# Variants of an Antibody Fv against a META Domain-Containing Protein

The target was a META domain-containing protein, and the binder was an antibody Fv with a heavy chain (HC) and a light chain (LC).

Target sequence: MIKALTLTLTALVFSLVTSCNDTKKDPEKEEVTKAESITETSQENSNTIAFTDTKWQLVSLNGTDIANSKAFISFATQDNRVFGNAGCNNFTGTYKLKEDTFFKLSPLAITKKMCADMSIEKSFLNALETADNYVLNDNKLIIRKAKTAPLAVFIAVE

Starting design, the first working design: VH: QVQLVQSGAEVKKPGSSVKVSCKASGYTFKYYDMNWVRQAPGQGLEWMGWIIIIVDVIYYNPKFKGRVTITADKSTSTAYMELSSLRSEDTAVYYCARTGNEGAVDYWGQGTTVTVSS VL: DIVMTQSPDSLAVSLGERATINCRSSQSLAIGFGEADLEWYQQKPGQPPKLLIYKVSTRYSGVPDRFSGSGSGTDFTLTISSLQAEDVAVYYCFHNMGNYDTFGGGTKVEIK

The two are predicted to dock like this:
Amino acid sequence: MIKALTLTLTALVFSLVTSCNDTKKDPEKEEVTKAESITETSQENSNTIAFTDTKWQLVSLNGTDIANSKAFISFATQDNRVFGNAGCNNFTGTYKLKEDTFFKLSPLAITKKMCADMSIEKSFLNALETADNYVLNDNKLIIRKAKTAPLAVFIAVE
Amino acid sequence: QVQLVQSGAEVKKPGSSVKVSCKASGYTFKYYDMNWVRQAPGQGLEWMGWIIIIVDVIYYNPKFKGRVTITADKSTSTAYMELSSLRSEDTAVYYCARTGNEGAVDYWGQGTTVTVSS
Amino acid sequence: DIVMTQSPDSLAVSLGERATINCRSSQSLAIGFGEADLEWYQQKPGQPPKLLIYKVSTRYSGVPDRFSGSGSGTDFTLTISSLQAEDVAVYYCFHNMGNYDTFGGGTKVEIK
């Protein structure tokens, strides 16, 4: 055949000029379970933090910003353990994943400290019990029930 | 009250692009997903894609691969859909539609008629 | 891709009688650990669609109880137990789970 591809020749060969900054892979997008960023006016992120083995700091709960909270959750690859702090008490359990982003937590074992403010703890644990999936992009994780508004929003903390 | 107000009707030539806006009010924009749906004359509803605004994650119907760009501007509470390389079969009413607290689409914009005439 | 197929394409029913609309998906809509999340929309001429049913069988606020939804797996049904004049419309099922959503083809309901 022709040639043409030639041009193929060309340039392609120069390291496959594949160094183009394409977002790649994208055929279509659909998708898929994977979160995918496309180039938009102001969005440039391509380094999504892993869902597992990351400390996810709580920053919003039921649509209300949370400041100065120690609350976090982490999903360990080892033995599918889930653990964290609910603002006052620590919790631990296990989790299951299905179809990439759907999850379910075991009943959680929770320590029994008393703190001055326990309101975050109840709401956070309720959000964990209610949520059935997550969406993750860059350093931000949300959990929700189906496509509801986020029950909780987290940012990655190393 | 939740309200979605879309930009006005457009008449376009084949090969051009159209960008439809959807201004949201009455709720906290960033916490709710926005869908785009179109309906050609006499035809059914066709989902085009949606954006999860709080995390900036976008999903597209593969039928439109590469021709649709969905964005949102949180500072103006406005979602956008741009369809490029227009063809006569893109003549339709285009709707924005919010996914609400129940996880279902609960509010729709009034629709934007786009006519592609050759 | 999940394909949603509605039947019939059109349906004529006498006032006060039962109308039944079927929706079939090409794959199970029970994704993840939860139930299927299928919705039904009503659209009257010249208007945007309106939500009737979500999560297969839950009526949206303000929807009359003559509307009910049922089904599981791949087969779903919208029933109007006693058709009223204002129920003349096109009805769409809609899959609302996963990364990608789709509508059924629509069922036009008319008064016989």

Everything here was computed, not measured: the structures came from a model, and each outcome was a prediction of binding drawn from that model's view of the interface. Residues are numbered sequentially along each chain, not by an antibody scheme.

1. With Y31H and D33Y installed together in CDR-H1 of the HC, the complex with the target was predicted to be far less stable than the working design. HC Tyr31 had packed against target Gly63 and Pro150, while HC Asp33 had formed a salt bridge with target Arg144. In the variant, His31 kept only Gly63, and Tyr33 hydrogen-bonded to Arg144 and reached Lys147, Thr148 and Pro150. The binding pose also shifted, and several CDR-H2 contacts were lost. A likely reason is that a neutral tyrosine could not replace the charge pairing with Arg144, though the two substitutions could not be separated. The working design stayed as it was.

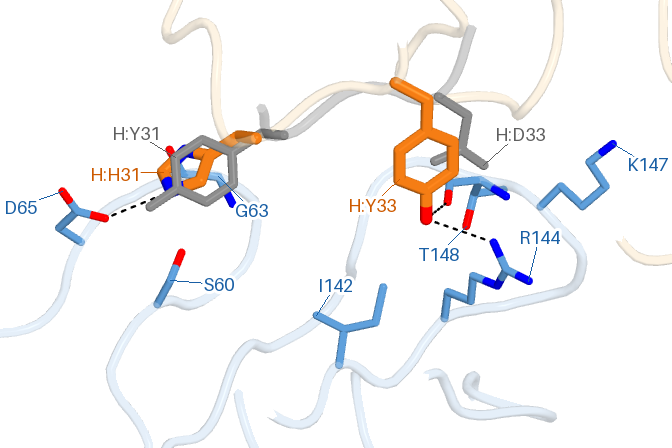
Close-up of HC Y31H and D33Y near target Gly63, Arg144, Lys147 and Thr148, with the old side chains in gray, the new ones in orange and the target's residues in blue. The close-ups each come from a single predicted structure, whose polar contacts are dashed; the text follows the consensus of the predictions, so the two can differ.

2. It was the F33M variant, altered in CDR-L1 of the LC, whose binding to the target was assessed next, and that binding was predicted to be weaker than the working design's. LC Phe33 had been surrounded by target Lys96, Leu97, Lys98, Phe102, Phe103 and Lys104. Met33 touched only Lys98 and Asp132, in a shifted pose. Methionine is hydrophobic but has no aromatic ring, which probably made it a poorer partner for a surface containing two phenylalanines. Phe33 was retained.

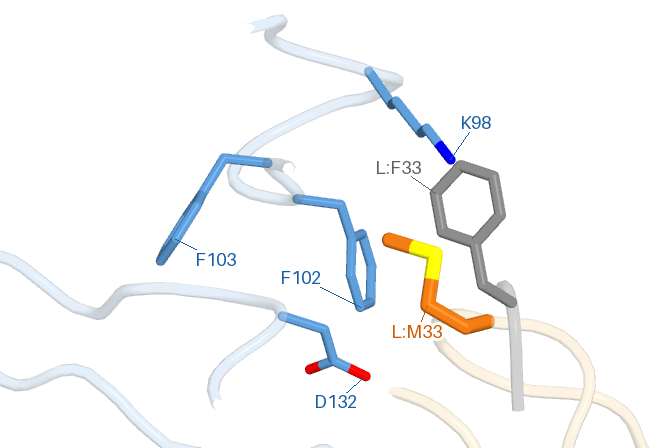
Close-up of LC F33M beside target Lys98, Phe102, Phe103 and Asp132, with the old binder laid onto the new pose.

3. With V55I in CDR-H2 of the HC and N99Y in CDR-L3 of the LC, the variant was expected to prove an equivalent binder. HC Val55 had packed on target Val135, Lys140 and Ile142, with a hydrogen bond from its backbone to Asn137, and Ile55 reproduced all of this. LC residue 99 had no steady target contact as either asparagine or tyrosine. Isoleucine is only slightly larger than valine and equally greasy, which may be why the change made so little difference. Neither substitution was carried forward.

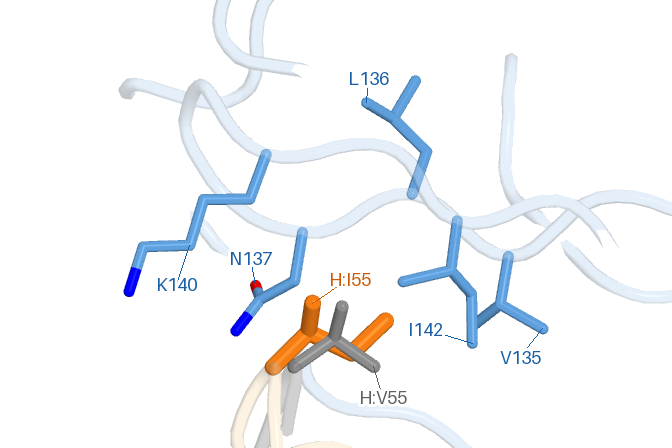
Close-up of HC V55I near target Val135, Asn137, Lys140 and Ile142, with the old binder laid onto the new pose.

4. The G103A variant, changed in CDR-H3 of the HC, was predicted to engage the target more strongly than the working design. HC Gly103 had made only marginal contact with target Lys147 and Thr148, whereas Ala103 packed on Lys147. The pose shifted as well: HC Ile52 now also packed on Arg144, and the backbone of LC Gly98 formed a hydrogen bond to Lys147. Alanine's small side chain plausibly supplied contact that glycine, having none, could not. G103A was carried forward into the working design.

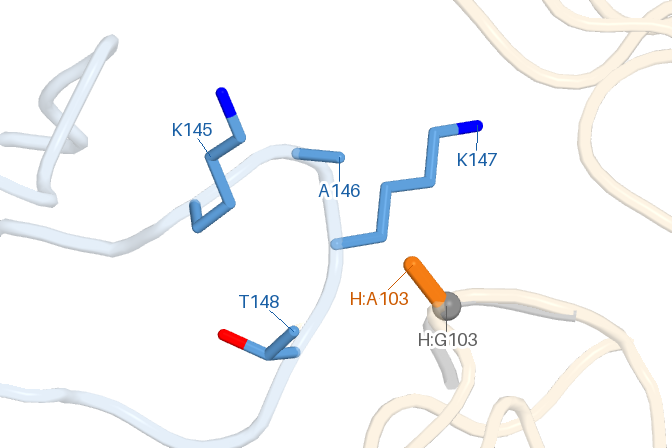
Close-up of HC G103A near target Lys145, Ala146, Lys147 and Thr148, with the old binder laid onto the new pose.

5. With Y31I and D33L both placed in CDR-H1 of the HC, the complex was predicted to be far less stable than the working design. Tyr31 had packed on target Gly63 and Pro150, and Asp33 had paired with Arg144. The model could not settle on a reliable placement for the variant, so its new contacts could not be read. Leucine has no charge with which to hold Arg144, and that loss may have contributed, but the share of each substitution remained unknown. Both original residues were kept.

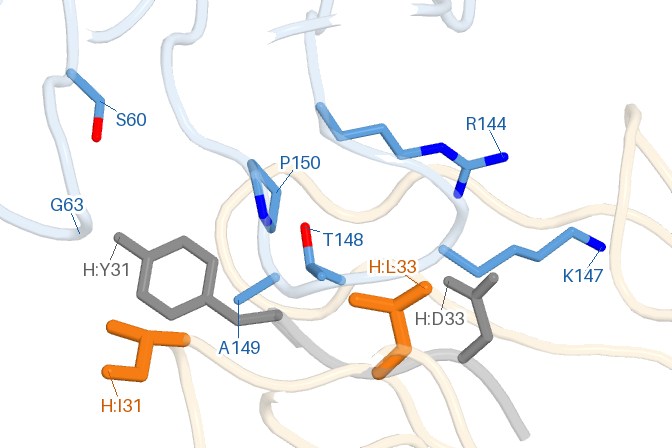
Close-up of HC Y31I and D33L near target Gly63, Arg144, Lys147 and Pro150.

6. It was the variant with D56I and Y59D, both in CDR-H2 of the HC, whose binding was assessed next, and that binding was predicted to be weaker than the working design's. Position 56 hydrogen-bonded to target Asn137 through its backbone both before and after, and position 59 had no steady contact in either case. The differences lay nearby: HC Val55 lost its packing on Val135 and Ile142, and HC Lys74 came close to target Lys140, a pairing of like charges that may have been unfavorable. The contacts did not show which substitution was responsible, and neither was kept.

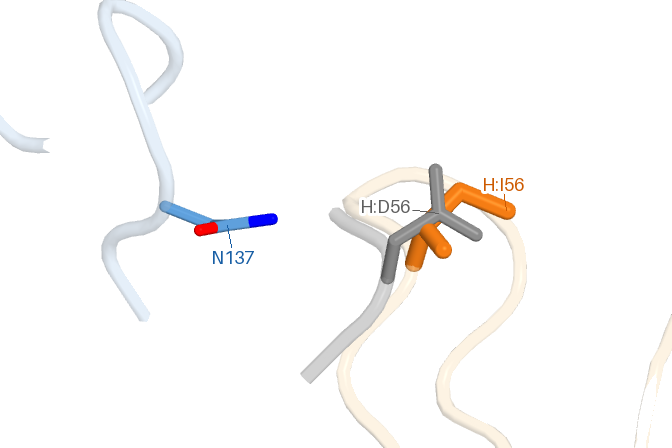
Close-up of HC D56I beside target Asn137.

7. With D33T alone in CDR-H1 of the HC, the variant was expected to prove a far inferior binder. The salt bridge between HC Asp33 and target Arg144 disappeared, and Thr33 made only slight contact with that arginine. HC Lys30 gained a salt bridge with target Asp65, yet HC Ile52 lost its packing on Arg144 and HC Ile54 its packing on Ile142. Threonine is polar but uncharged, so it probably could not do the work of aspartate here. With no other substitution present, the predicted loss could be assigned to position 33. Asp33 stayed.

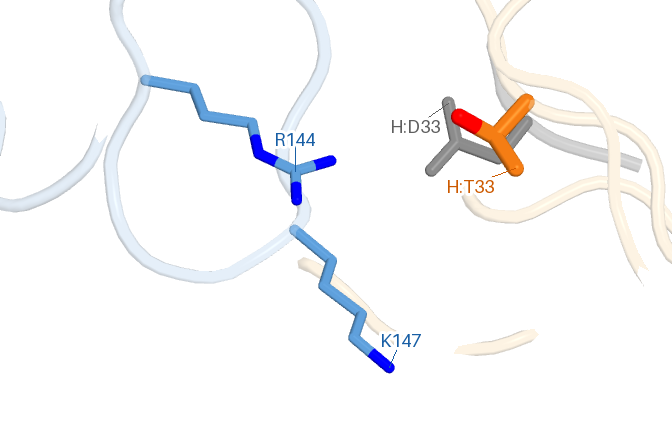
Close-up of HC D33T near target Arg144 and Lys147.

8. The Y59L variant, changed in CDR-H2 of the HC, was predicted to engage the target less strongly than the working design. HC Tyr59 had made no steady target contact, while Leu59 packed on target Ile38. In the shifted pose, however, HC Val57 lost its packing on Val135, and the backbone hydrogen bond from LC Gly98 to Lys147 was gone. One new greasy contact at the edge probably did not repay those losses. The working design was unchanged.

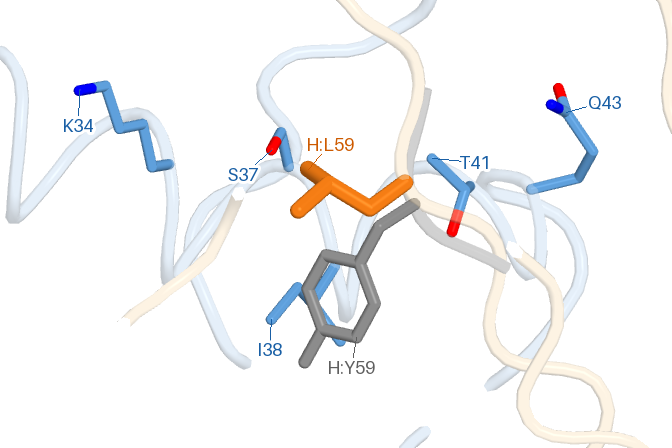
Close-up of HC Y59L near target Ile38, Thr41 and Gln43.

9. With D33E in CDR-H1 and I52R in CDR-H2, both in the HC, the complex was predicted to be far less stable than the working design. Asp33 had held target Arg144 by a salt bridge, and Ile52 had packed on Val135 and Arg144. No trustworthy pose emerged for the variant, so its contacts offered no explanation. Glutamate keeps the negative charge, but Arg52 would have brought a positive charge toward Arg144, a plausible source of repulsion. The two effects could not be separated, and neither substitution was adopted.

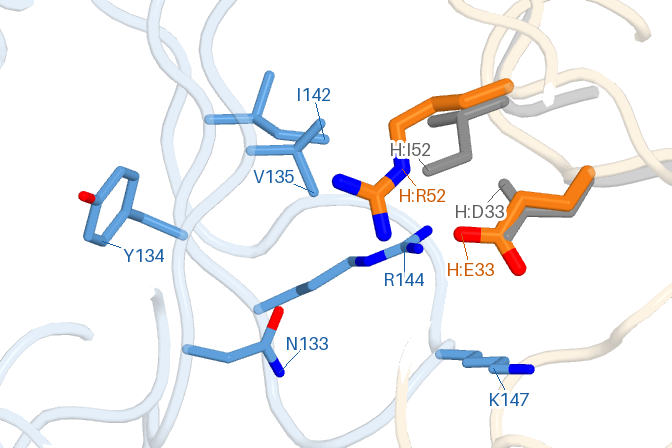
Close-up of HC D33E and I52R near target Val135, Ile142, Arg144 and Lys147, with the variant laid onto the earlier design's pose.

10. It was the variant with N101Y in CDR-H3 of the HC and G98E in CDR-L3 of the LC whose binding was assessed next, and that binding was predicted to be on par with the working design's. HC Asn101 had only grazed target Thr148. Tyr101 packed on Asn62, Ala149 and Leu151, and its side chain hydrogen-bonded to the backbone of Gly63 and Pro150. LC Glu98 kept the backbone hydrogen bond to Lys147. Meanwhile, HC Ile52 lost Arg144 and HC Ile54 lost Ile142, so gains and losses may have canceled. Neither substitution was carried forward.

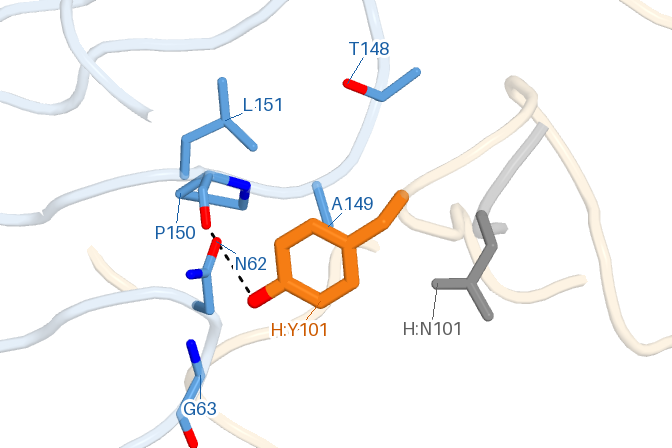
Close-up of HC N101Y near target Asn62, Gly63, Ala149, Pro150 and Leu151.

11. With D101R in CDR-L3 of the LC, the variant was expected to prove an inferior binder. LC Asp101 had formed a salt bridge with target Lys147, whereas Arg101 had little contact with it. HC Ile52 also lost its packing on Arg144, and LC Phe33 its packing on Lys96. Arginine carries the same sign of charge as lysine, so an attraction was probably exchanged for repulsion. Asp101 was kept.

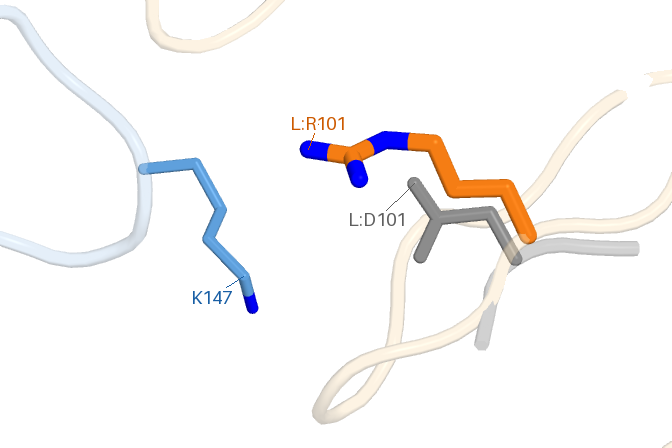
Close-up of LC D101R beside target Lys147.

12. The D101K variant, altered at the same LC position, was predicted to engage the target less strongly than the working design. The salt bridge from Asp101 to target Lys147 gave way to two lysines close together, and in the shifted pose HC Ile52 again lost Arg144. Like charges repel, which offers a simple reading of the result and agrees with the arginine variant. Asp101 remained in place.

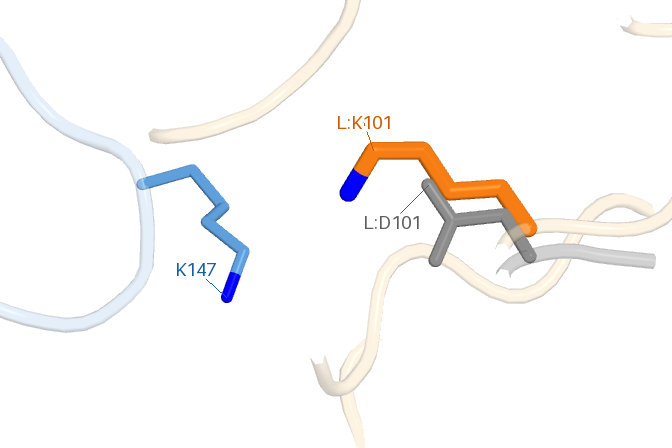
Close-up of LC D101K beside target Lys147.

13. With Y32F in CDR-H1 and Y59F in CDR-H2, both in the HC, the complex was predicted to be about as stable as before. Tyr32 had packed on target Ala149, and Phe32 did the same. Position 59 had no steady contact as either residue, although the pose shifted. Phenylalanine keeps the aromatic ring and lacks only the hydroxyl, which therefore seemed dispensable at both sites. The working design was left alone.

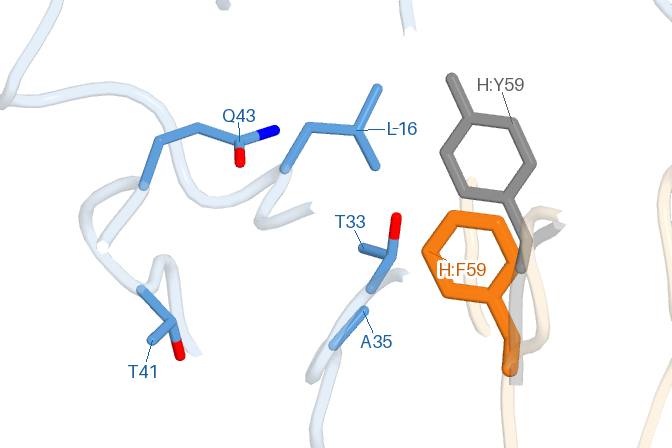
Close-up of HC Y59F near target Ala35, Thr41 and Gln43.

14. It was the D33R variant, changed in CDR-H1 of the HC, whose binding was assessed next, and that binding was predicted to be far weaker than the working design's. Asp33 had formed the salt bridge with target Arg144. The model gave no dependable pose for the variant, so no replacement contacts could be described. The likeliest reason was charge: an arginine facing Arg144 would be repelled where aspartate had been attracted. Asp33 was retained.

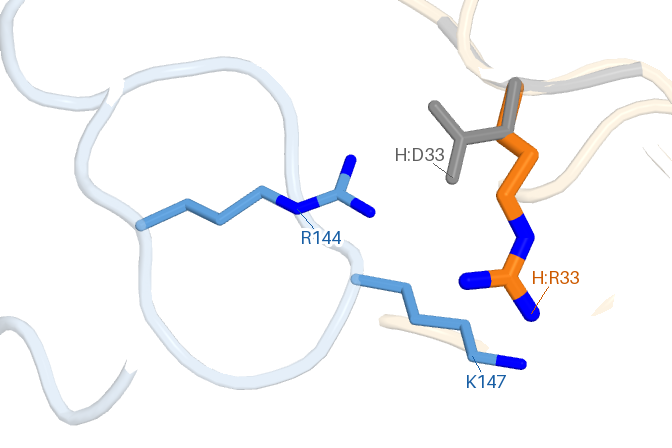
Close-up of HC D33R near target Arg144 and Lys147, with the variant laid onto the earlier design's pose.

15. With I58L in CDR-H2 of the HC, the variant was expected to prove an equivalent binder. HC Ile58 had made only faint contact with target Gln43, while Leu58 packed on Ala35. The pose shifted, and HC Ile52 lost its packing on Arg144. Leucine and isoleucine are similar in size and greasiness, so a small effect was unsurprising. The substitution was not carried forward.

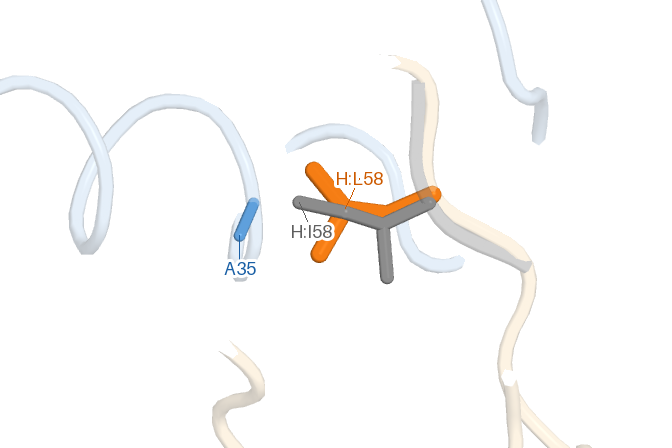
Close-up of HC I58L beside target Ala35, with the old binder laid onto the new pose.

16. The variant with T99I in CDR-H3 of the HC and G34R in CDR-L1 of the LC was predicted to engage the target more strongly than the working design. HC residue 99 packed on target Lys147 as either threonine or isoleucine. LC Gly34 had made no steady contact, whereas Arg34 packed on Asp132 and Ala146 and formed a salt bridge with Asp132. That new pairing of opposite charges was the clearest visible gain, but the substitutions were never tested apart, so the credit stayed shared. Both were carried forward.

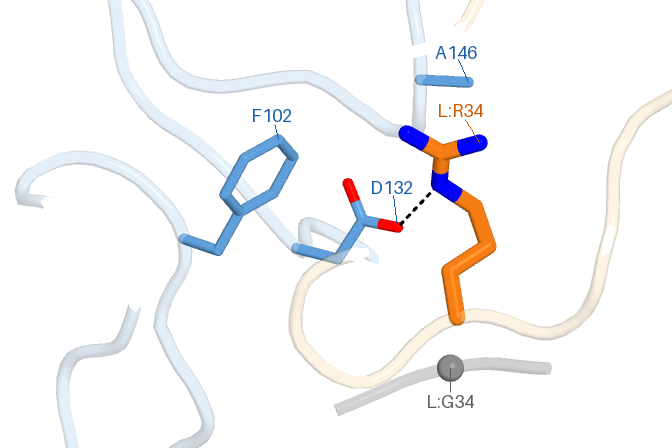
Close-up of LC G34R near target Phe102, Asp132 and Ala146.

The last working design was the best overall, and its binding was predicted to be far stronger than the starting design's. It combined G103A and T99I in the HC with G34R in the LC.

Final design: VH: QVQLVQSGAEVKKPGSSVKVSCKASGYTFKYYDMNWVRQAPGQGLEWMGWIIIIVDVIYYNPKFKGRVTITADKSTSTAYMELSSLRSEDTAVYYCARIGNEAAVDYWGQGTTVTVSS VL: DIVMTQSPDSLAVSLGERATINCRSSQSLAIGFREADLEWYQQKPGQPPKLLIYKVSTRYSGVPDRFSGSGSGTDFTLTISSLQAEDVAVYYCFHNMGNYDTFGGGTKVEIK

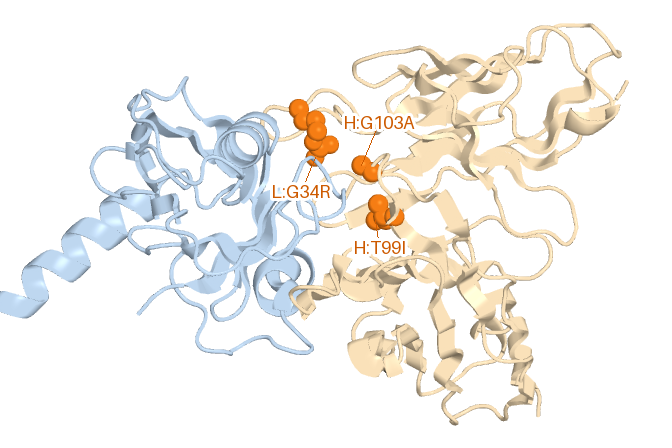
The whole final complex, with the target in pale blue, the binder in pale orange and the side chains that differ from the start shown as orange spheres.

## What this target wants from a binder

The predictions favored matching charge to charge. HC position 33 called for aspartate opposite target Arg144: threonine and arginine each failed badly alone, and tyrosine, leucine and glutamate failed in company with other substitutions. LC position 101 also favored aspartate, facing Lys147, over arginine or lysine. LC position 34 appeared to suit an arginine that could reach Asp132, although that change arrived together with T99I.

Between these charges, the predictions favored snug hydrophobic contact. LC position 33 wanted phenylalanine rather than methionine. HC position 55 accepted valine or isoleucine against Val135, Lys140 and Ile142, and HC position 103 favored alanine over glycine beside Lys147. HC position 32 seemed to need an aromatic ring but not its hydroxyl, though only phenylalanine was tried there. HC Tyr31 and Ile52 made useful-looking contacts, but they were changed only alongside Asp33, so their own importance remained open.

The main thing to avoid was positive charge facing Arg144 or Lys147. New contacts were also no guarantee: leucine at HC position 59 gained one and was still predicted to bind less well, while tyrosine at HC position 101, tried together with a light-chain change, gained several without a predicted benefit.